Side-chain recognition between a nanobody and a DUF4404 protein

The target was a DUF4404 domain-containing protein from Cellvibrionales, possibly a single domain of the full protein. Its binding site was mostly helical, with acidic and polar side chains set among small nonpolar patches and a loop at one edge.

Target sequence: MATKDKFQTREELKADIEQAQKQLHTVHDLTPADRDLVGNLLTDIVAHLTEHEAGQEEPAHEVRNKIVGQLEQQVERLETEHPRLASMLGRVASMLSSLGI

Starting nanobody (VHH) binder: QVQLQESGGGLVQAGGSLRLSCAASGSKIRILIAGWYRQAPGKEREQVAGITAYGKTNYADSVKGRFTISRDNDTVYLQMNSLKPEDTAVYYCAALILRRGEYLEPNDYWGQGTQVTVSS

A model of the two together, with the target as the first chain:
Amino acid sequence: MATKDKFQTREELKADIEQAQKQLHTVHDLTPADRDLVGNLLTDIVAHLTEHEAGQEEPAHEVRNKIVGQLEQQVERLETEHPRLASMLGRVASMLSSLGI
Amino acid sequence: QVQLQESGGGLVQAGGSLRLSCAASGSKIRILIAGWYRQAPGKEREQVAGITAYGKTNYADSVKGRFTISRDNDTVYLQMNSLKPEDTAVYYCAALILRRGEYLEPNDYWGQGTQVTVSS
């Protein structure tokens, strides 16, 4: 498959973020601290995308890489007891990494 | 549910200073892009300053060097120095705010406005 259109990848990322948020909202046995940690990561991604869409030249690569690393830590922590949420977060991390923004 | 509230307006002599604050309230919110706007009687509202989520700022030419916008997570500030009678206006805070709920969608919010009056 040739290089995926970056517009299509961004739209898929936004959809995956929304699905992860919906799953986070409905999970009942997550501690408030873990809910806030994951929710804040999703918020950070939306903020990062908003900054990039506003034409800001350089959200630092460090911001993106920090977010990806934190998402991967949450996937590892959550996969046993919250596998659907962990799977969704894993897809978000993979897509965010592939966008290079 | 999500609200923006300005404070810090008032009457000041020309050459004086004022500091405006804009506090965002609500559960699970994040200010993304924010700005200060002003409207004098009989004039259109104009943006005087803006700030992005990462802290990049912009200013109207009429206030550059005199006004400074800044922010923390839930509050946006406007430091106004060397005030002139021409700065007399109602000042509004506006922000794109992300609220975590069933959905994660940013929306625009406006404050009620605070009067700034600069006397000669």
């Amino acid at each position: 498959m040739a290089t995926k259109d970056k517009f299509q990848t961004r739209e898929e990322l936004k959809a995956d973020i929304e699905q992860a948020q919906k799953q986070l909202h409905t999970v009942h046995d997550l501690t408030p601290a873990d809910r806030d940690l994951v929710g804040n990561l999703l918020t950070d991604i939306v903020a990062h995308l908003t900054e990039h869409e506003a034409g800001q030249e350089e959200p630092a690569h460090e911001v993106r890489n920090k977010i990806v690393g934190q998402l991967e830590q949450q996937v590892e922590r959550l996969e046993t007891e919250h596998p659907r949420l962990a799977s969704m977060l894993g897809r978000v991390a993979s897509m965010l990494s592939s966008l290079g923004i | 549910q999500v609200q923006l509230q300005e404070s810090g307006g008032g009457l000041v002599q020309a050459g004086g200073s004022l500091r405006l604050s804009c506090a965002a309230s609500g559960s699970k919110i994040r200010i993304l892009i924010a700005g200060w706007y002003r409207q004098a009687p009989g004039k259109e509202r104009e943006q005087v300053a803006g700030i992005t989520a990462y802290g990049k700022t912009n200013y109207a030419d009429s206030v550059k060097g005199r006004f400074t916008i800044s922010r923390d997570n839930d509050t946006v500030y406007l430091q106004m120095n060397s005030l002139k009678p021409e700065d007399t206006a109602v000042y509004y805070c506006a922000a794109l705010i992300l609220r975590r709920g069933e959905y994660l969608e940013p929306n625009d919010y406006w404050g009620q406005g605070t009067q700034v009056t600069v006397s000669s």

Residues are numbered sequentially along each chain, without an antibody numbering scheme. All structures and changes in binding came from computation, and none was measured.

1. The first mutant changed binder Glu102 to Pro in CDR3, where the glutamate had rested against target His25. The substitution was a predicted loss for binding, and the starting design was kept. The mutant could not be placed reliably on the target, so no contacts explained the result, although proline may have constrained the loop unfavorably.

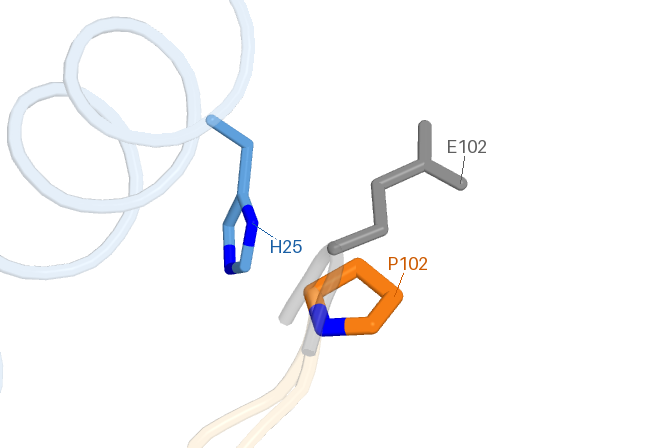
Binder Glu102 to Pro beside target His25, with the old side chain in gray, the new one in orange and the target residue in blue. These views use one predicted model apiece and draw its polar contacts as dashes; the text goes by what most predictions agree on, which may be fewer bonds.

2. Binder Arg100 to Ser and Gly101 to Gln were made together in CDR3. The arginine had formed a salt bridge with target Asp36 and lain against target Gly39, while the glycine backbone had hydrogen-bonded to target Gln21. With this pair, the modelled complex seemed more loosely bound than the starting one. Its geometry was uncertain. Serine cannot form a salt bridge, a plausible cost that could not be separated from that of replacing glycine.

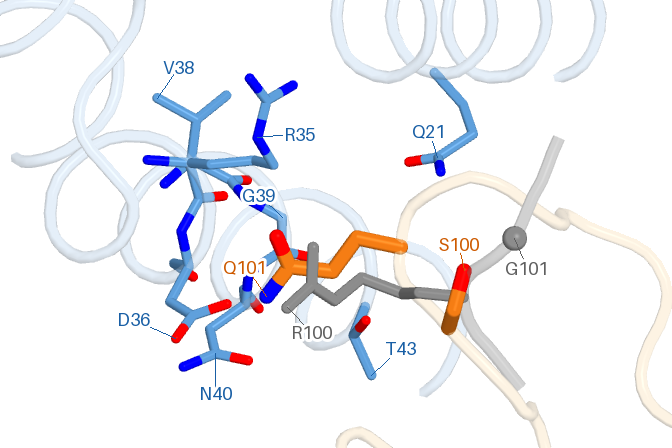
Binder Arg100 to Ser and Gly101 to Gln, overlaid on the earlier pose near target Gln21, Asp36 and Gly39.

3. In CDR2, binder Tyr54 to Phe altered a residue that had hydrogen-bonded to target His48 and packed against target Glu51, Pro59 and Val63. The substitution was predicted to disfavor binding relative to the start. No dependable complex emerged, but since phenylalanine lacks only the hydroxyl, that group and its hydrogen bonding probably mattered.

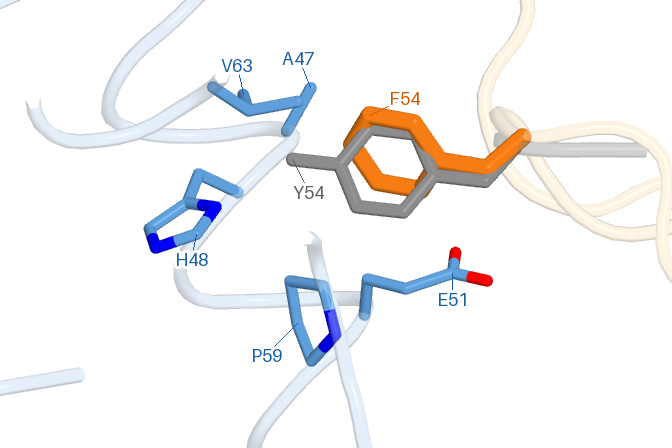
Binder Tyr54 to Phe, overlaid on the earlier pose among target His48, Glu51, Pro59 and Val63.

4. This mutant combined binder Glu102 to Gln and Leu104 to Tyr in CDR3. Glu102 had contacted target His25, and Leu104 had packed against target Gln21, Leu42 and Val46, with a backbone hydrogen bond to target Glu18. The computed verdict was that binding worsened from the start. Without a trustworthy structure, neither the lost charge nor the bulkier ring could be singled out.

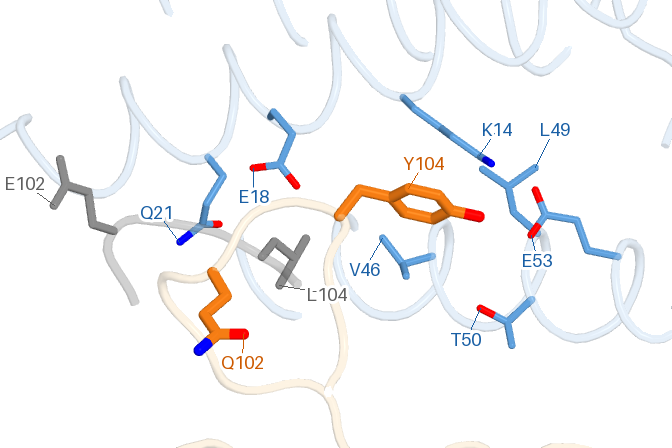
Binder Leu104 to Tyr and Glu102 to Gln, overlaid on the earlier pose near target Glu18, Gln21 and Val46.

5. Binder Leu96 to Gln replaced a CDR3 residue that had only grazed target Thr50. The mutant was expected to bind less strongly than the starting design, still the best design so far. Its position on the target was unresolved. Given how little the leucine touched, its nonpolar side chain may have served mainly to support the binder's own loop.

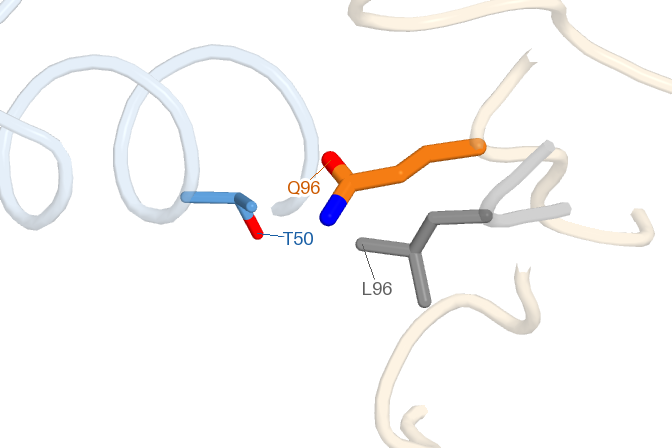
Binder Leu96 to Gln beside target Thr50.

6. Binder Lys56 to Arg exchanged one cation for another in CDR2, where the lysine had packed against and hydrogen-bonded to target Gln56. This was a predicted gain for binding, and the mutant became the best design so far. Arginine kept the hydrogen bond and added a salt bridge to target Glu51, probably because its broad guanidinium group could reach both partners. Elsewhere, binder Ile33 gained packing against target Thr50, as did binder Arg100 against target Gln21 and Thr43, while binder Leu104 lost its packing with target Leu42 and Val46.

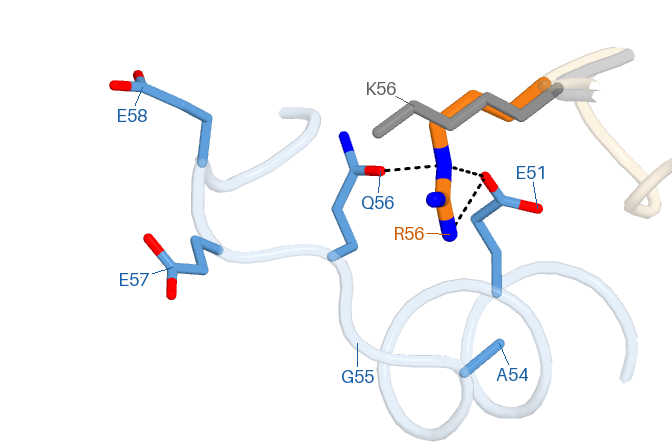
Binder Lys56 to Arg near target Glu51, Gln56 and Glu58.

7. Binder Leu98 to Arg and Tyr103 to Leu were paired in CDR3. Leu98 had sat against target Thr43 and Val46, whereas Tyr103 had merely brushed target Glu18, Gln21 and Lys22. With both substitutions, the modelled complex seemed far more loosely bound than the best design so far. No clear binding arrangement was found. Putting a charge against the methyl groups of threonine and valine was a likely penalty, though it was not tested alone.

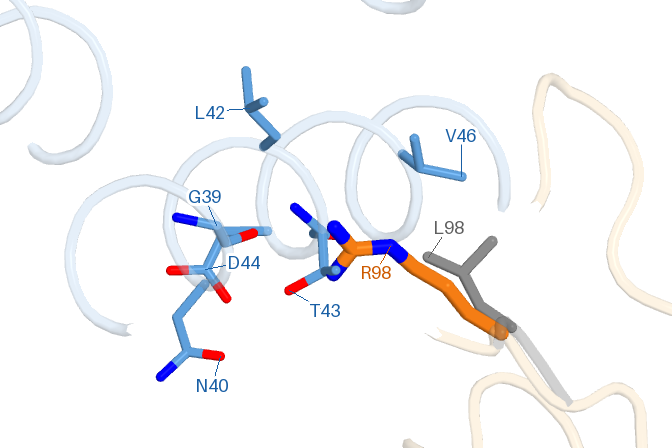
Binder Leu98 to Arg, overlaid on the earlier pose near target Leu42, Thr43 and Val46.

8. Binder Glu102 to Pro was tried again, now alongside Arg56, with the glutamate still lying against target His25. The substitution was predicted to disfavor binding and was dropped. Proline only skimmed target Gln21, Lys22 and His25. Binder Leu104 regained packing with target Leu42, but binder Arg56 lost its hydrogen bond to target Gln56 and binder Arg100 its packing with target Gln21. The rigid residue may have shifted how the whole binder sat.

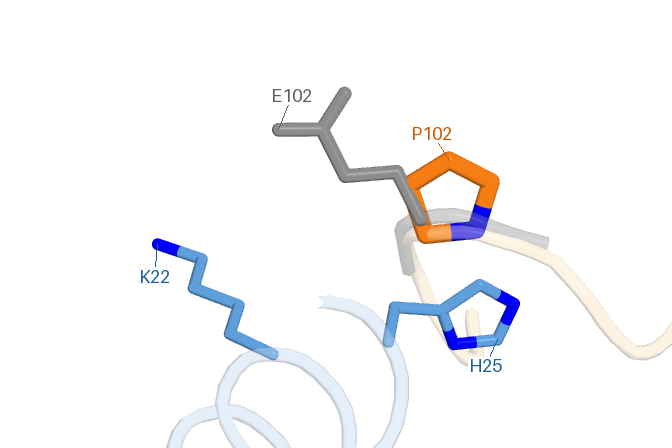
Binder Glu102 to Pro near target Lys22 and His25.

9. Binder Ala53 to Pro and Tyr54 to Glu changed neighbors in CDR2. Both backbones had hydrogen-bonded to target Glu51, and the tyrosine had also bonded to target His48 and packed against target His48, Glu51 and Val63. The computed verdict was that binding worsened greatly from the best design so far. No reliable structure resulted, but either substitution could have hurt: proline has no backbone NH to donate, and glutamate would replace a ring with a negative charge beside target Glu51.

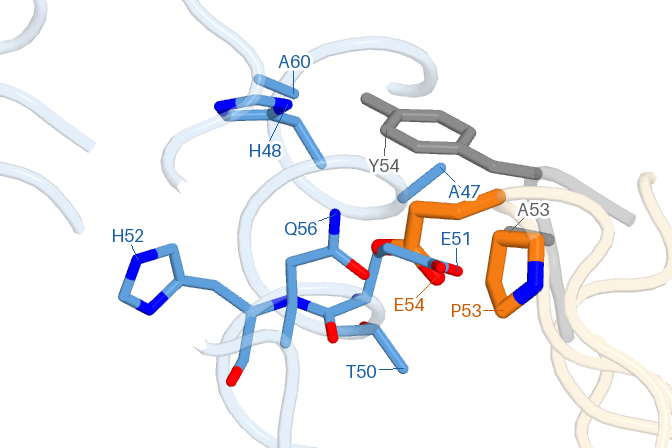
Binder Ala53 to Pro and Tyr54 to Glu, overlaid on the earlier pose near target His48 and Glu51.

10. This mutant joined binder Ile33 to Leu in CDR1 with Pro106 to Glu in CDR3. Ile33 had packed against target Thr50, and Pro106 had made no lasting target contact. The mutant was expected to bind far more strongly than the best design so far, and both substitutions were carried forward. Leu33 reached target Ala54 as well as Thr50, Glu106 lightly touched target Val46, and binder Arg56 lost its hydrogen bond to target Gln56. Leucine may have fitted the small nonpolar patch better, or removing proline may have relaxed CDR3, but neither could be credited alone.

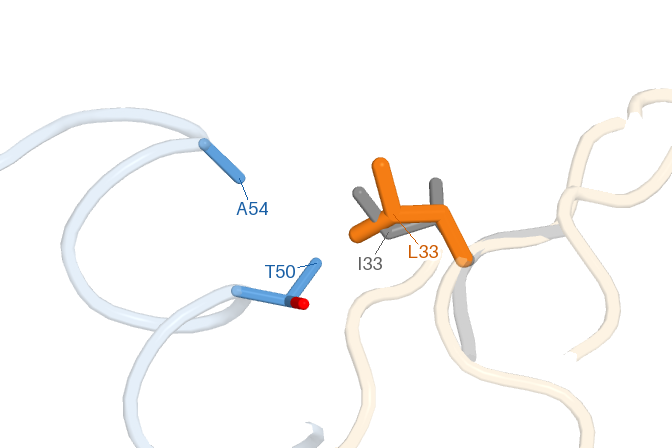
Binder Ile33 to Leu beside target Thr50 and Ala54.

11. Binder Thr52 to Asn altered a CDR2 residue that had hydrogen-bonded to target Glu51. The substitution was a large predicted loss for binding, so threonine stayed. Asparagine still bonded to that glutamate and also packed against it, but the glutamate lost its backbone hydrogen bond from binder Tyr54 and its salt bridge with binder Arg56. The longer side chain apparently kept its own contact at the expense of the surrounding network.

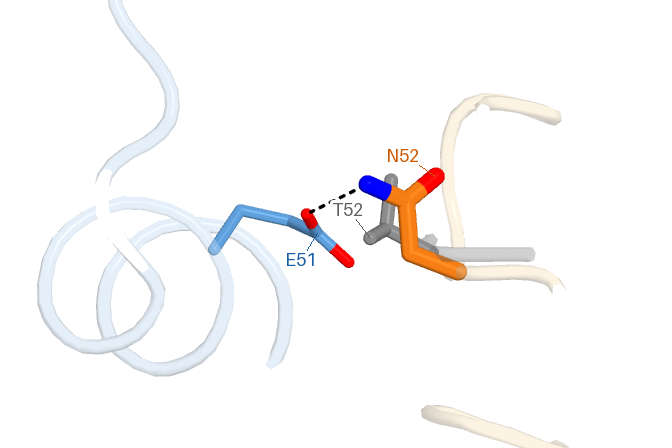
Binder Thr52 to Asn beside target Glu51.

12. Binder Leu104 to Arg replaced a CDR3 residue that by now packed only against target Gln21. With arginine there, the modelled complex seemed far more loosely bound than the best design so far. Its contacts could not be established. Although target Glu18 lay nearby, a long, charged side chain may have been ill suited to a space also bordered by target Ile17 and Val46.

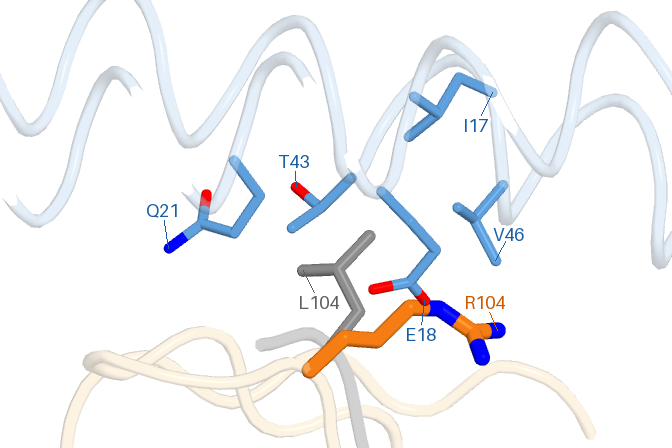
Binder Leu104 to Arg, overlaid on the earlier pose near target Ile17, Glu18, Gln21 and Val46.

13. Binder Arg30 to His in CDR1 accompanied Tyr103 to Trp in CDR3. Arg30 had made a hydrogen bond to target Thr43 and a salt bridge to target Asp44, while Tyr103 had scarcely met target Glu18 and Gln21. The pair was predicted to disfavor binding strongly and was dropped. His30 merely packed against target Thr43, Trp103 leaned on target Lys22, and binder Arg100 lost its packing with target Thr43. The missing salt bridge was a likely cause, histidine being shorter and mostly neutral, but tryptophan may have contributed.

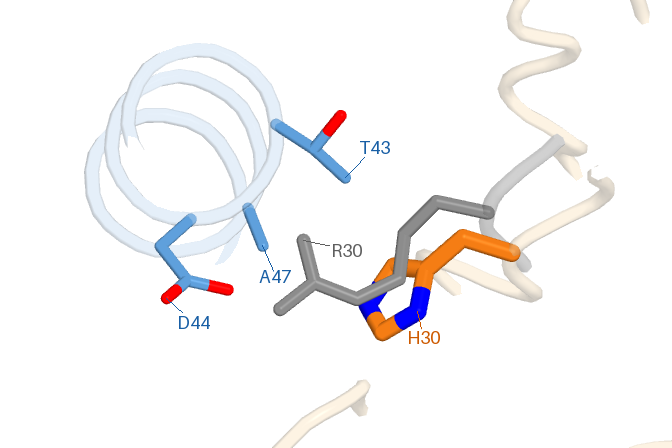
Binder Arg30 to His near target Thr43, Asp44 and Ala47.

14. Binder Arg100 to Ile changed a CDR3 side chain that had stretched across target Gln21, Gly39 and Thr43 and formed a salt bridge with target Asp36. The computed verdict was that binding worsened, and arginine was retained. Isoleucine kept only the packing against target Thr43. Binder Lys28 also lost its bridge to target Asp36, while binder Thr52 gained packing with target Glu51. Leaving the aspartate without these cationic partners probably accounted for the decline.

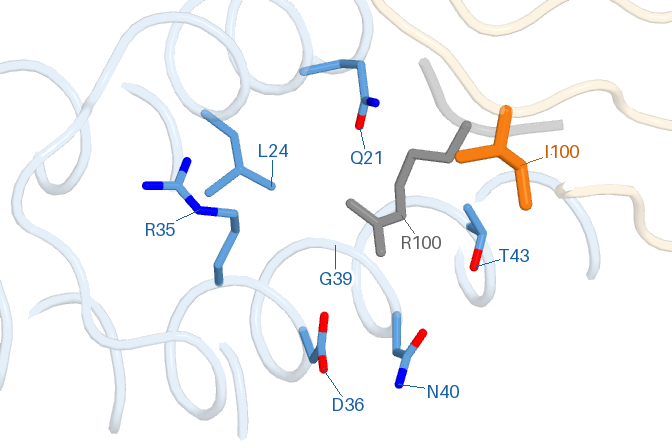
Binder Arg100 to Ile among target Gln21, Asp36, Gly39 and Thr43.

15. Binder Arg30 to Pro was a single substitution at the CDR1 position bonded to target Thr43 and Asp44. The mutant was expected to bind far less strongly than the best design so far. It had no well-defined placement on the target. The result fitted a need for arginine's charge and reach, although proline could also have distorted the loop.

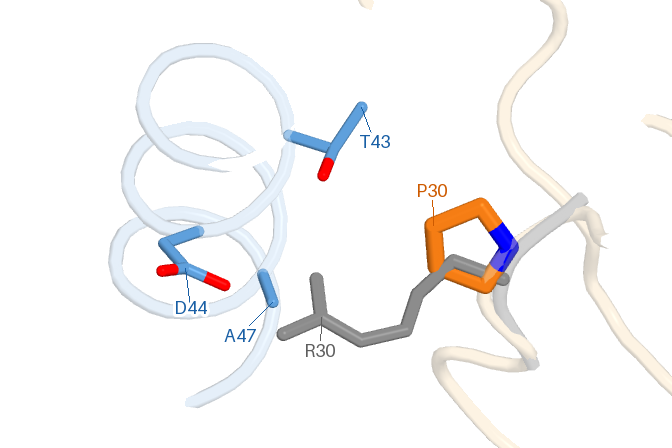
Binder Arg30 to Pro, overlaid on the earlier pose near target Thr43, Asp44 and Ala47.

16. Binder Gly101 to Ala added a methyl group to the CDR3 residue whose backbone had hydrogen-bonded to target Gln21. The substitution was predicted to make little difference to binding and was not carried forward. The hydrogen bond persisted, and binder Tyr54 gained packing against target Ala60. Because position 101 acted through its backbone, a small side chain presumably neither helped nor interfered.

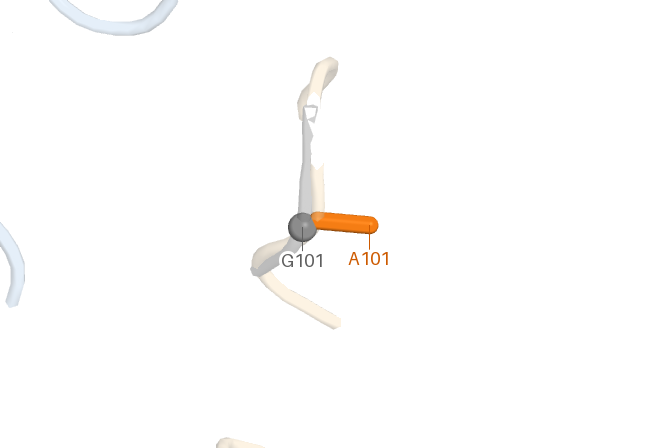
Binder Gly101 to Ala, with no target residue near enough to be drawn.

17. Binder Ala53 to Ser in CDR2 was combined with Leu104 to Val in CDR3. The alanine backbone had bonded to target Glu51, and the leucine had rested on target Gln21. With these substitutions, the modelled complex seemed far more loosely bound than the best design so far. No credible structure showed why. Valine's shorter reach and interference from serine's hydroxyl near target Glu51 were both possibilities.

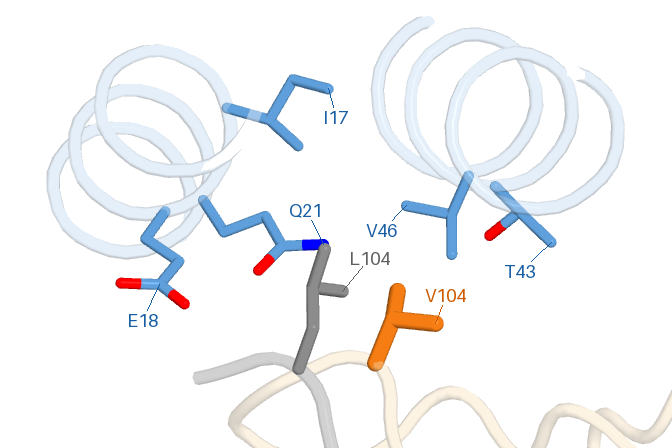
Binder Leu104 to Val near target Ile17, Glu18, Gln21 and Val46.

18. Binder Arg56 to Tyr replaced the CDR2 residue that had formed a salt bridge with target Glu51 and a hydrogen bond to its backbone. The substitution was predicted to disfavor binding, so arginine stayed. Tyrosine packed against target Glu51 and Gln56 and hydrogen-bonded to target Glu58, and binder Thr52 gained packing with target Glu51. These contacts apparently did not repay the lost salt bridge, which the original lysine had also lacked.

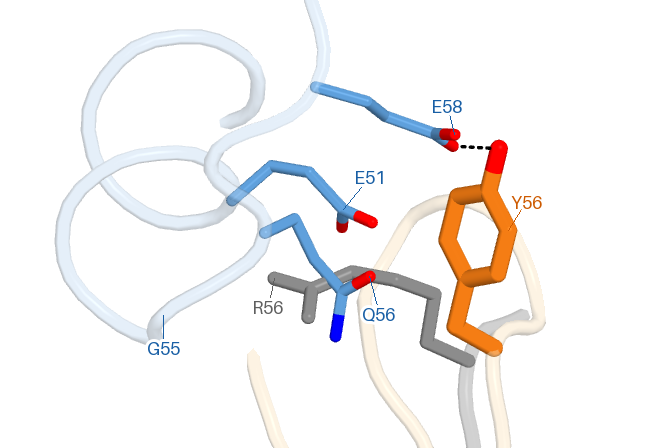
Binder Arg56 to Tyr near target Glu51, Gln56 and Glu58.

The best design overall was mutant 10, carrying Ile33 to Leu, Lys56 to Arg and Pro106 to Glu. It was predicted to bind far better than the start, and its interface was modelled with moderate confidence.

Final binder sequence: QVQLQESGGGLVQAGGSLRLSCAASGSKIRILLAGWYRQAPGKEREQVAGITAYGRTNYADSVKGRFTISRDNDTVYLQMNSLKPEDTAVYYCAALILRRGEYLEENDYWGQGTQVTVSS

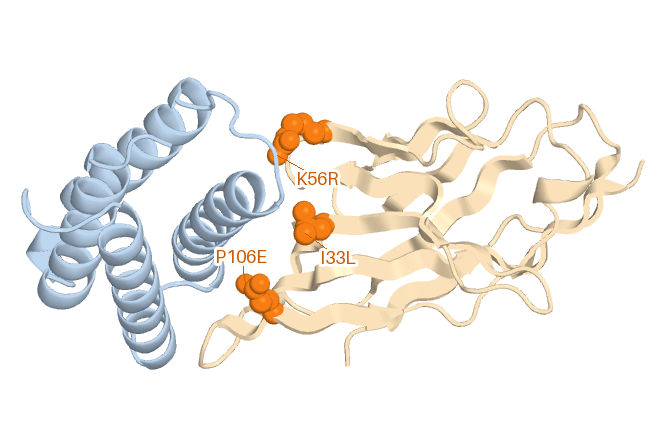
The whole final complex, with the target in pale blue, the binder in pale orange and the side chains that differ from the start as orange spheres.

The predictions favored a binder that met the target's acidic residues with long, positively charged side chains: Lys28 and Arg100 for target Asp36, Arg30 for target Asp44, and Arg56 for target Glu51. That glutamate also organized CDR2, accepting hydrogen bonds from binder Thr52 and the backbones of Ala53 and Tyr54. Here the models preferred compact threonine to asparagine at 52, tyrosine to phenylalanine at 54, and arginine to lysine or tyrosine at 56.

Between these polar anchors, the favored design used aliphatic packing: binder Leu32 on target Ala47, Leu33 on target Thr50 and Ala54, Leu98 on target Thr43 and Val46, and Leu104 on target Gln21. Binder Leu33 and Glu106 were supported only as a pair. Binder Glu102 lay against target His25, and position 101 accepted glycine or alanine for its backbone bond to target Gln21.

The predictions argued against removing the binder's interface arginines, or placing proline at 30 or 102, glutamine at 96 or arginine at 104. Less certainly, since they were tested only in pairs, they disfavored proline or serine at 53, glutamate at 54, arginine at 98, and tyrosine or valine at 104. Added packing did not make up for a broken salt bridge in any of the modelled complexes.